Researcher: An exposed methionine beside acidic residues marks this site on the target, a response regulatory domain-containing protein.

The target sequence is MAAILVVDDEPEIVTLLRFVLEQDGHAVASAVHGMDALEKLGIEPPDPARALPNLIVLDIMMPVMDGYQLNMRLQSHPRTKEIPILVLTAKGQKMRDLFEMAPNVAAYVQKPFDPKMLRELISGILTSRKDKNG

The starting nanobody, numbered sequentially, is QVQLQESGGGLVQAGGSLRLSCAASGNTDNIASMGWYRQAPGKEREFVAGINTRGITEYADSVKGRFTISRDNAKNTVYLQMNSLKPEDTAVYYCAVRRRLGGGSTLGLEYWGQGTQVTVSS

Computed backbone of the complex, before any changes:
Amino acid sequence: MAAILVVDDEPEIVTLLRFVLEQDGHAVASAVHGMDALEKLGIEPPDPARALPNLIVLDIMMPVMDGYQLNMRLQSHPRTKEIPILVLTAKGQKMRDLFEMAPNVAAYVQKPFDPKMLRELISGILTSRKDKNG
Amino acid sequence: QVQLQESGGGLVQAGGSLRLSCAASGNTDNIASMGWYRQAPGKEREFVAGINTRGITEYADSVKGRFTISRDNAKNTVYLQMNSLKPEDTAVYYCAVRRRLGGGSTLGLEYWGQGTQVTVSS
């Protein structure tokens, strides 16, 4: 069981992900764009007592603050830099290349996606977290 | 699983150059990217440069134009050419490798070298 933040401006995607991930016993919160996510993480405004998720599922193409800008903020902040990111987006190989070198990105998944495959991928990321620093 | 051997560090005058090497051995079949990080005394480890298997490179802003990352695919070795060195480049430089897991959608554990000291005197 893990706390998961889903950052995606498409309500049908959020609804699907919540349904699927709650079936596995995860607690799911959501944010509709990058600034909303920063507030929920207690980064802007600062709230160091705010509980953090074990994984962030992140869409790239969002209004206000896109997922690339958000991920740059997460990488640089001491409270969030160790949280694994699963990128879920319609963007293709060029964006994949860009995120392969981001140390907090644990996986890159292209939309449309198989929900069963996504559940297995998330389970794998969560079980391998302690070995990330080894 | 993956073992990393760094070399090429040392003492150099400001404005000088060094070339770091990192050879990967062991289970190297699914390497997604290789790169360099550095840690100065009292500071957090920071990203310096990375390169993926298709040759796409990324650099920290502080080193752009001065440092060049490259790789030799046949030897699973990454290089960092460091030119126009400054005293603020003084740090332990760590090689890191990231592997893909499963069908290639998951980026796995980062493996780290022991580090090599770079000291730039004024």

What does T106I do in the binder's CDR3 loop?

Modeller: Every structure and outcome here is computed, not measured. Binder Thr106 has no known partners, because the starting design has no reliable placement. The variant ties in silico and is equally unsettled, so the start remains the incumbent, the design to beat.

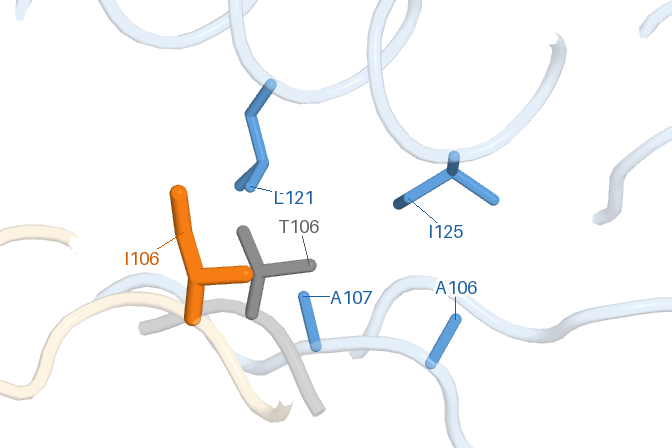
T106I near target Ala106, Ala107, Leu121 and Ile125, with the old side chain gray, the new orange and target residues blue. Throughout, dashed lines are the polar contacts of just the one model drawn; the text follows the consensus of the predictions, so the two can differ.

Researcher: And G103D+T106I?

Modeller: Neither original residue has dependable contacts. The pair makes no appreciable difference, leaves the placement uncertain and is dropped.

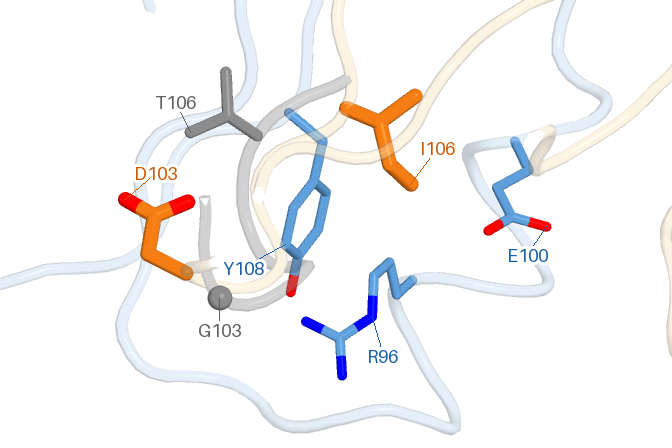
G103D+T106I near target Arg96, Glu100 and Tyr108, with the old binder overlaid on the new pose.

Researcher: What about I56W+E58I+S105V, spanning CDR2 and CDR3?

Modeller: Again there are no trustworthy contacts beforehand. This step finishes level, still without a clear pose, and the start stays.

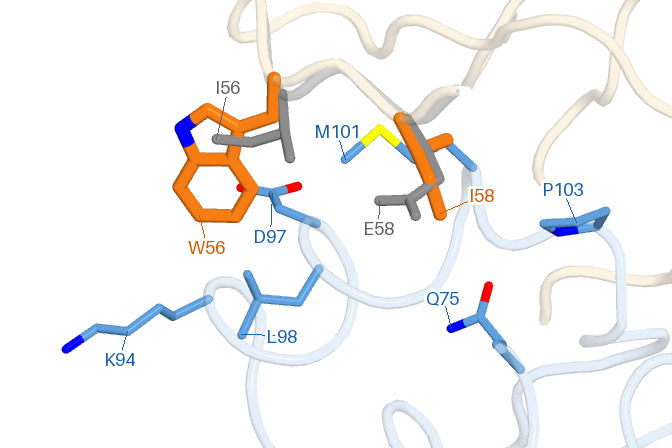
I56W+E58I near target Asp97, Leu98 and Met101, with the old binder overlaid on the new pose.

Researcher: How does S33V+G103D+S105T fare?

Modeller: The two serines and the glycine have no established partners. This variant outperforms the start in silico and becomes the incumbent. Binder Val33, in CDR1, rests against target Glu100 and Met101, and binder Thr105 against target Arg96; the new aspartate makes no lasting contact. Valine plausibly offers the methionine a nonpolar surface, but no substitution can be credited alone.

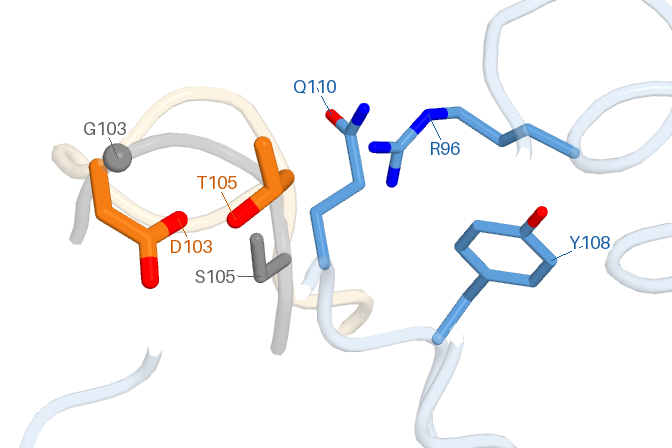
S105T+G103D near target Arg96, Tyr108 and Gln110, with the old binder overlaid on the new pose.

Researcher: And N52K+R54N+T105W?

Modeller: Binder Asn52 hydrogen-bonds to target Asp97 and Glu100 and touches Met101. Binder Arg54 forms a salt bridge with target Asp97, and binder Thr105 meets target Arg96. The variant underperforms heavily in silico and loses its reliable placement. Disrupting the polar pairings may be responsible, though the bulky tryptophan could contribute.

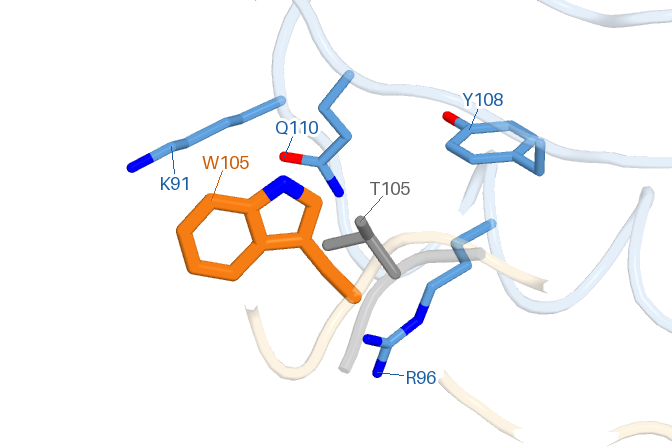
T105W near target Lys91, Arg96, Tyr108 and Gln110.

Researcher: What does G50T do in CDR2?

Modeller: Binder Gly50 only grazes target Met101. Threonine underperforms in silico. It hydrogen-bonds to that methionine's backbone, but binder Val33 loses contact with the methionine, suggesting that a branched side chain crowds this spot.

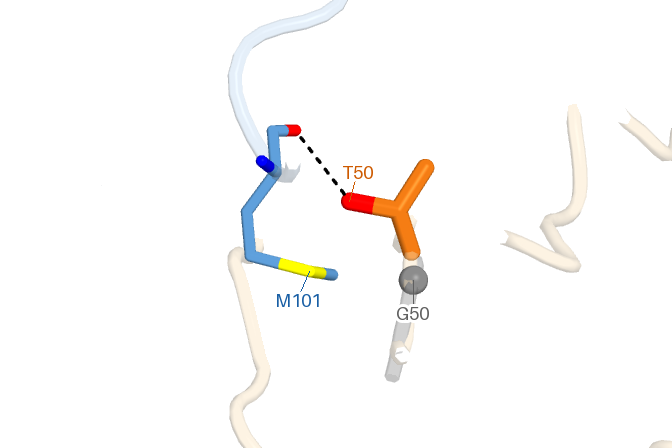
G50T beside target Met101.

Researcher: And R98P in CDR3?

Modeller: Binder Arg98 hydrogen-bonds to the backbone of target Val105. In silico, proline underperforms by a wide margin, with no dependable pose. It cannot donate that bond and may also distort the base of the loop.

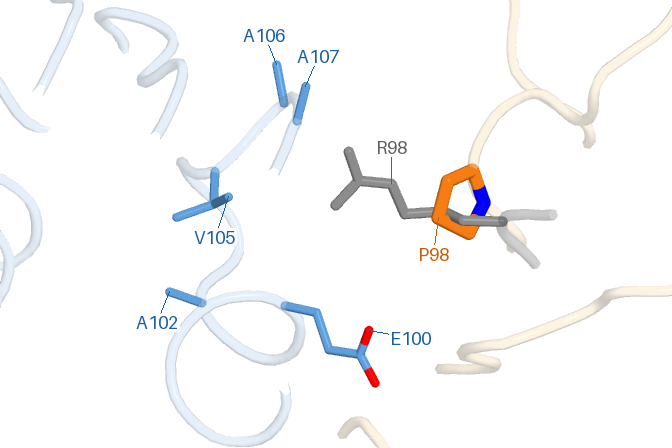
R98P overlaid on the earlier pose, near target Glu100, Ala102 and Val105.

Researcher: What about I56T+E58D+R100Y?

Modeller: Binder Ile56 touches target Asp97 and Met101, and binder Glu58 also meets the methionine. Binder Arg100 pairs with target Glu100 but sits near the similarly charged target Arg96. The result is a tie, so the incumbent stays. Threonine and tyrosine hydrogen-bond to target Asp97 and Glu100 respectively, and methionine packing persists. CDR3 gains contacts with target Ala106 and Lys132, while binder Asn52 loses its bond to target Glu100. Gains and losses may cancel.

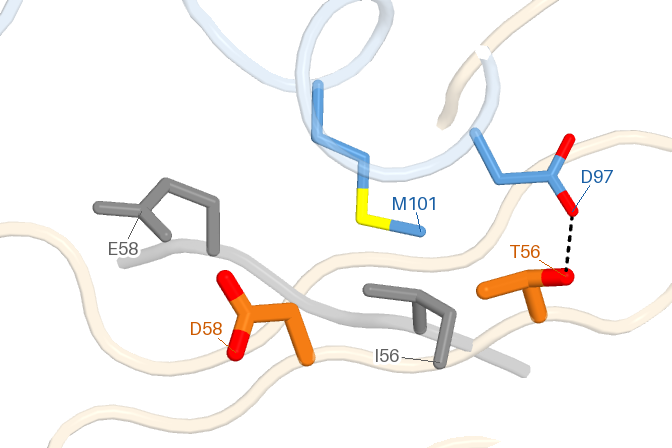
I56T+E58D beside target Asp97 and Met101.

Researcher: And V33W?

Modeller: Binder Val33 lies against target Glu100 and Met101. Tryptophan underperforms it in silico. The ring touches the methionine and bonds to the glutamate's backbone, but binder Asn52 loses its bond to target Asp97. The extra bulk probably disturbs its neighbours.

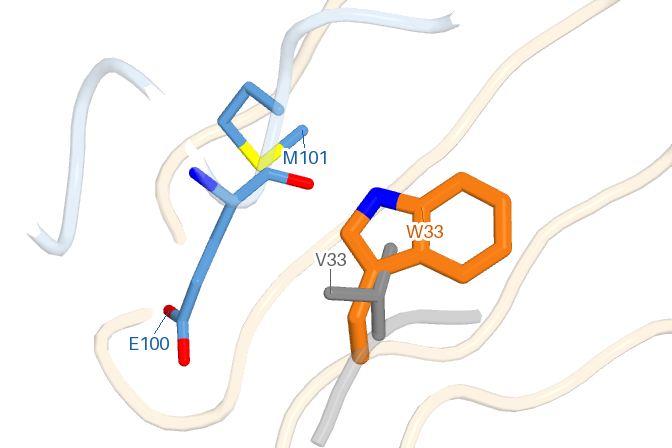
V33W beside target Glu100 and Met101.

Researcher: What does L109Y do in CDR3?

Modeller: Binder Leu109 just brushes target Gly124 and Ser128. Tyrosine outperforms it in silico and is kept, despite making no persistent target contact. Binder Arg100 and the Gly104 backbone gain contacts with target Arg96, and binder Thr105 with target Val109, while binder Leu107 leaves target Glu100. The benefit may come indirectly, through loop shape.

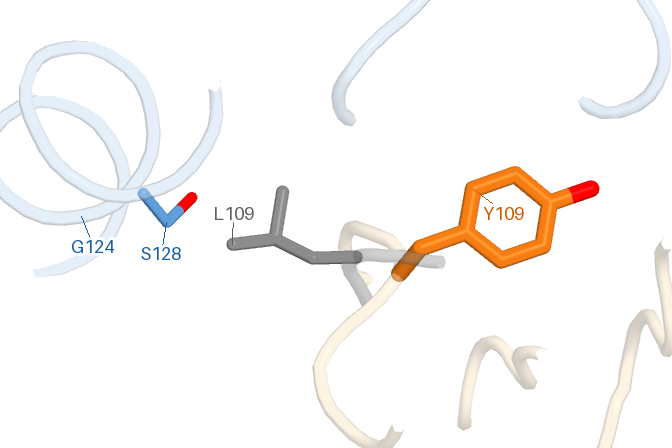
L109Y near target Gly124 and Ser128.

Researcher: And R54E+G104A+Y109L?

Modeller: Binder Arg54 pairs with target Asp97, the glycine's backbone bonds to target Arg96, and the tyrosine has no stable partner. This step underperforms severely in silico, leaving no convincing pose. Glutamate facing aspartate should repel, but the step also undoes the helpful tyrosine and restricts a flexible position.

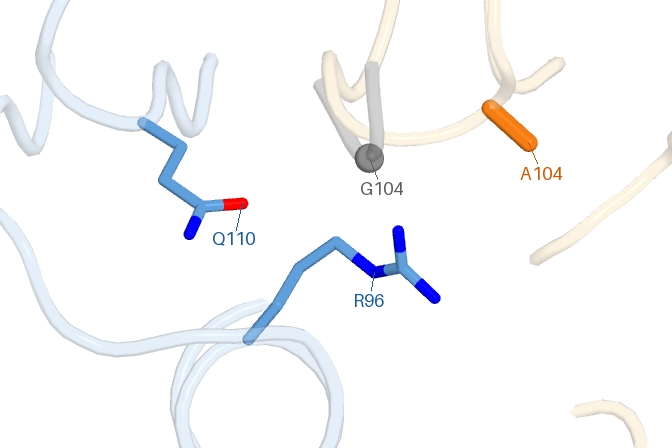
G104A near target Arg96 and Gln110.

Researcher: How about E110G?

Modeller: Binder Glu110, in CDR3, has no lasting hold on the target. Glycine performs comparably and is not adopted. It makes no stable contact either, which may explain the indifference.

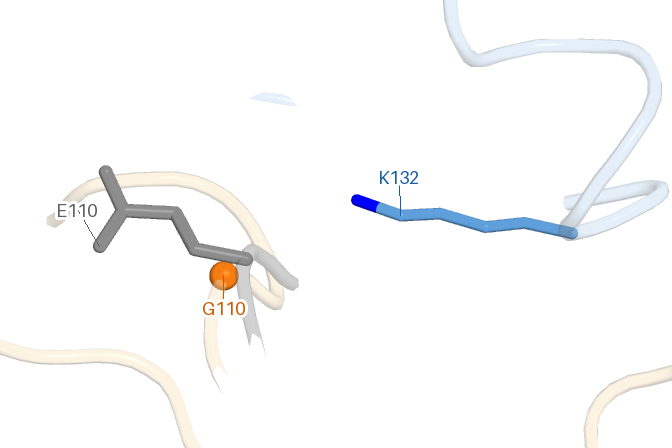
E110G near target Lys132.

Researcher: And I56S+E58L?

Modeller: Both original residues touch target Met101, and the isoleucine also meets target Asp97. The pair outperforms the incumbent in silico and replaces it. Serine stays against the aspartate, while leucine covers target Met101 and Ala102. Binder Arg98, Tyr109 and Thr106 gain hydrogen bonds to the target's Ala102 backbone, Met101 backbone and Arg96 respectively, though binder Thr105 leaves target Val109. Leucine probably suits this nonpolar patch better than an acid, but its effect is not isolated.

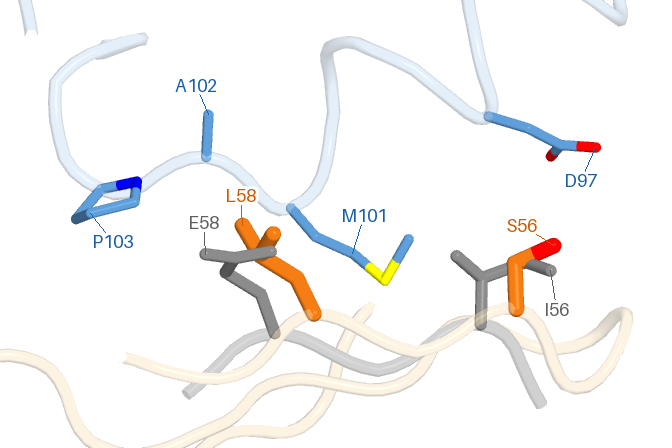
I56S+E58L near target Asp97, Met101, Ala102 and Pro103.

Researcher: What happens with N30S+G50A+T106I?

Modeller: Binder Asn30, in CDR1, has no regular partner, and binder Gly50 skims target Met101. Binder Thr106 hydrogen-bonds to target Arg96 and Glu100 and pairs backbones with target Tyr108. In silico the combination outperforms the incumbent, and all three carry forward.

The serine stays unengaged, while alanine meets the methionine, perhaps fitting where threonine was too large. Isoleucine keeps the backbone pairing and lies against target Glu100 and Tyr108. That glutamate also gains a salt bridge from binder Arg54 and packing from binder Arg98. Target Arg96 loses its bonds to binder positions 104 and 106 and now has binder Arg54's positive charge nearby. Better packing may outweigh those costs, though the credit belongs to the group.

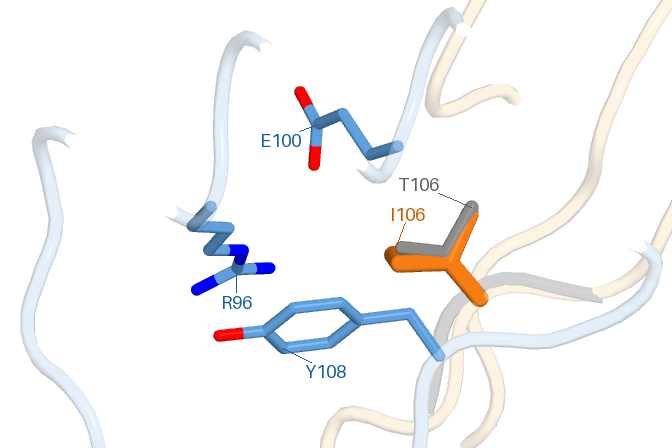
T106I near target Arg96, Glu100 and Tyr108.

Researcher: And D103E+G104R+I106L?

Modeller: Binder Asp103 lightly touches target Gln110 and Met117, binder Gly104 grazes target Tyr108 and Gln110, and the isoleucine sits as just described. The variant underperforms greatly in silico. Glutamate's backbone bonds to target Arg96, and arginine makes only glancing contacts. Leucine keeps the packing but loses the backbone pairing, and binder Ser56 lets go of target Asp97. The loop may have shifted, though no single cause is identifiable.

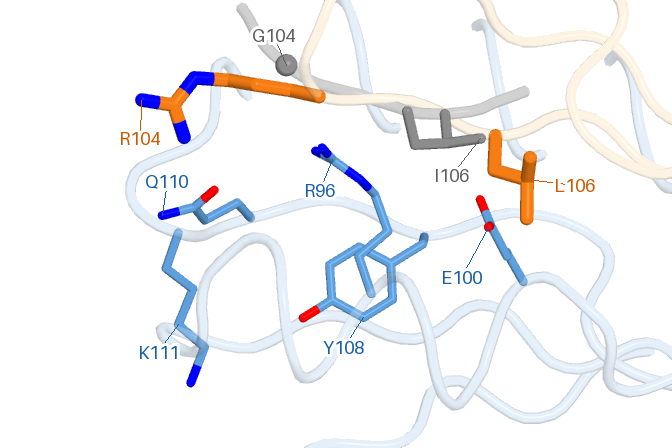
I106L+G104R near target Arg96, Glu100, Tyr108, Gln110 and Lys111.

Researcher: What about G108S?

Modeller: Binder Gly108, in CDR3, pairs backbones with target Ala106. Serine underperforms sharply in silico. It retains that bond and adds packing on the alanine, while binder Arg98 loses its packing against target Glu100. These contacts hardly explain so large a drop; perhaps the loop needs glycine's backbone freedom.

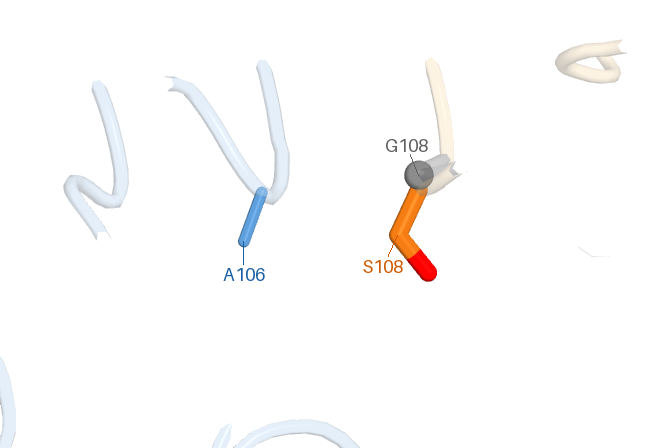
G108S beside target Ala106.

Researcher: Which design is best overall?

Modeller: The incumbent carrying N30S+S33V+G50A+I56S+E58L+G103D+S105T+T106I+L109Y. It far outperforms the start in silico and has a confidently predicted interface.

Its sequence is QVQLQESGGGLVQAGGSLRLSCAASGNTDSIAVMGWYRQAPGKEREFVAAINTRGSTLYADSVKGRFTISRDNAKNTVYLQMNSLKPEDTAVYYCAVRRRLGDGTILGYEYWGQGTQVTVSS

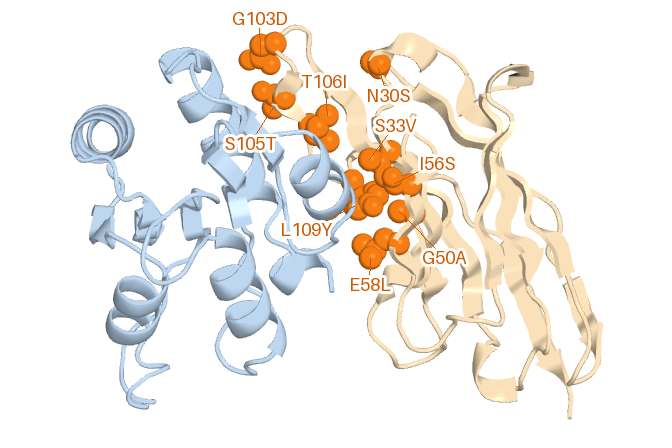
The final complex, with the target pale blue, the binder pale orange and side chains differing from the start as orange spheres.

Researcher: What does this target want from a binder?

Modeller: The predictions favor modestly sized nonpolar side chains around target Met101, supplied by binder Val33, Ala50 and Leu58, with framework Phe47 against target Pro103. For target Asp97 and Glu100, they favor hydrogen-bond donors and positive charges: binder Asn52, Arg54, Ser56 and the seemingly replaceable Arg100.

In CDR3 they favor bonds to the target's backbone, from the side chains of binder Arg98 and Tyr109 and the backbones of binder Ile106 and Gly108.

They disfavor tryptophan at binder position 33, threonine at 50, proline at 98 and serine at 108. Less certainly, since those substitutions came in groups, they argue against replacing binder Asn52, Arg54 or Ile106. Here, an added contact that disturbs existing ones tends to be a poor trade.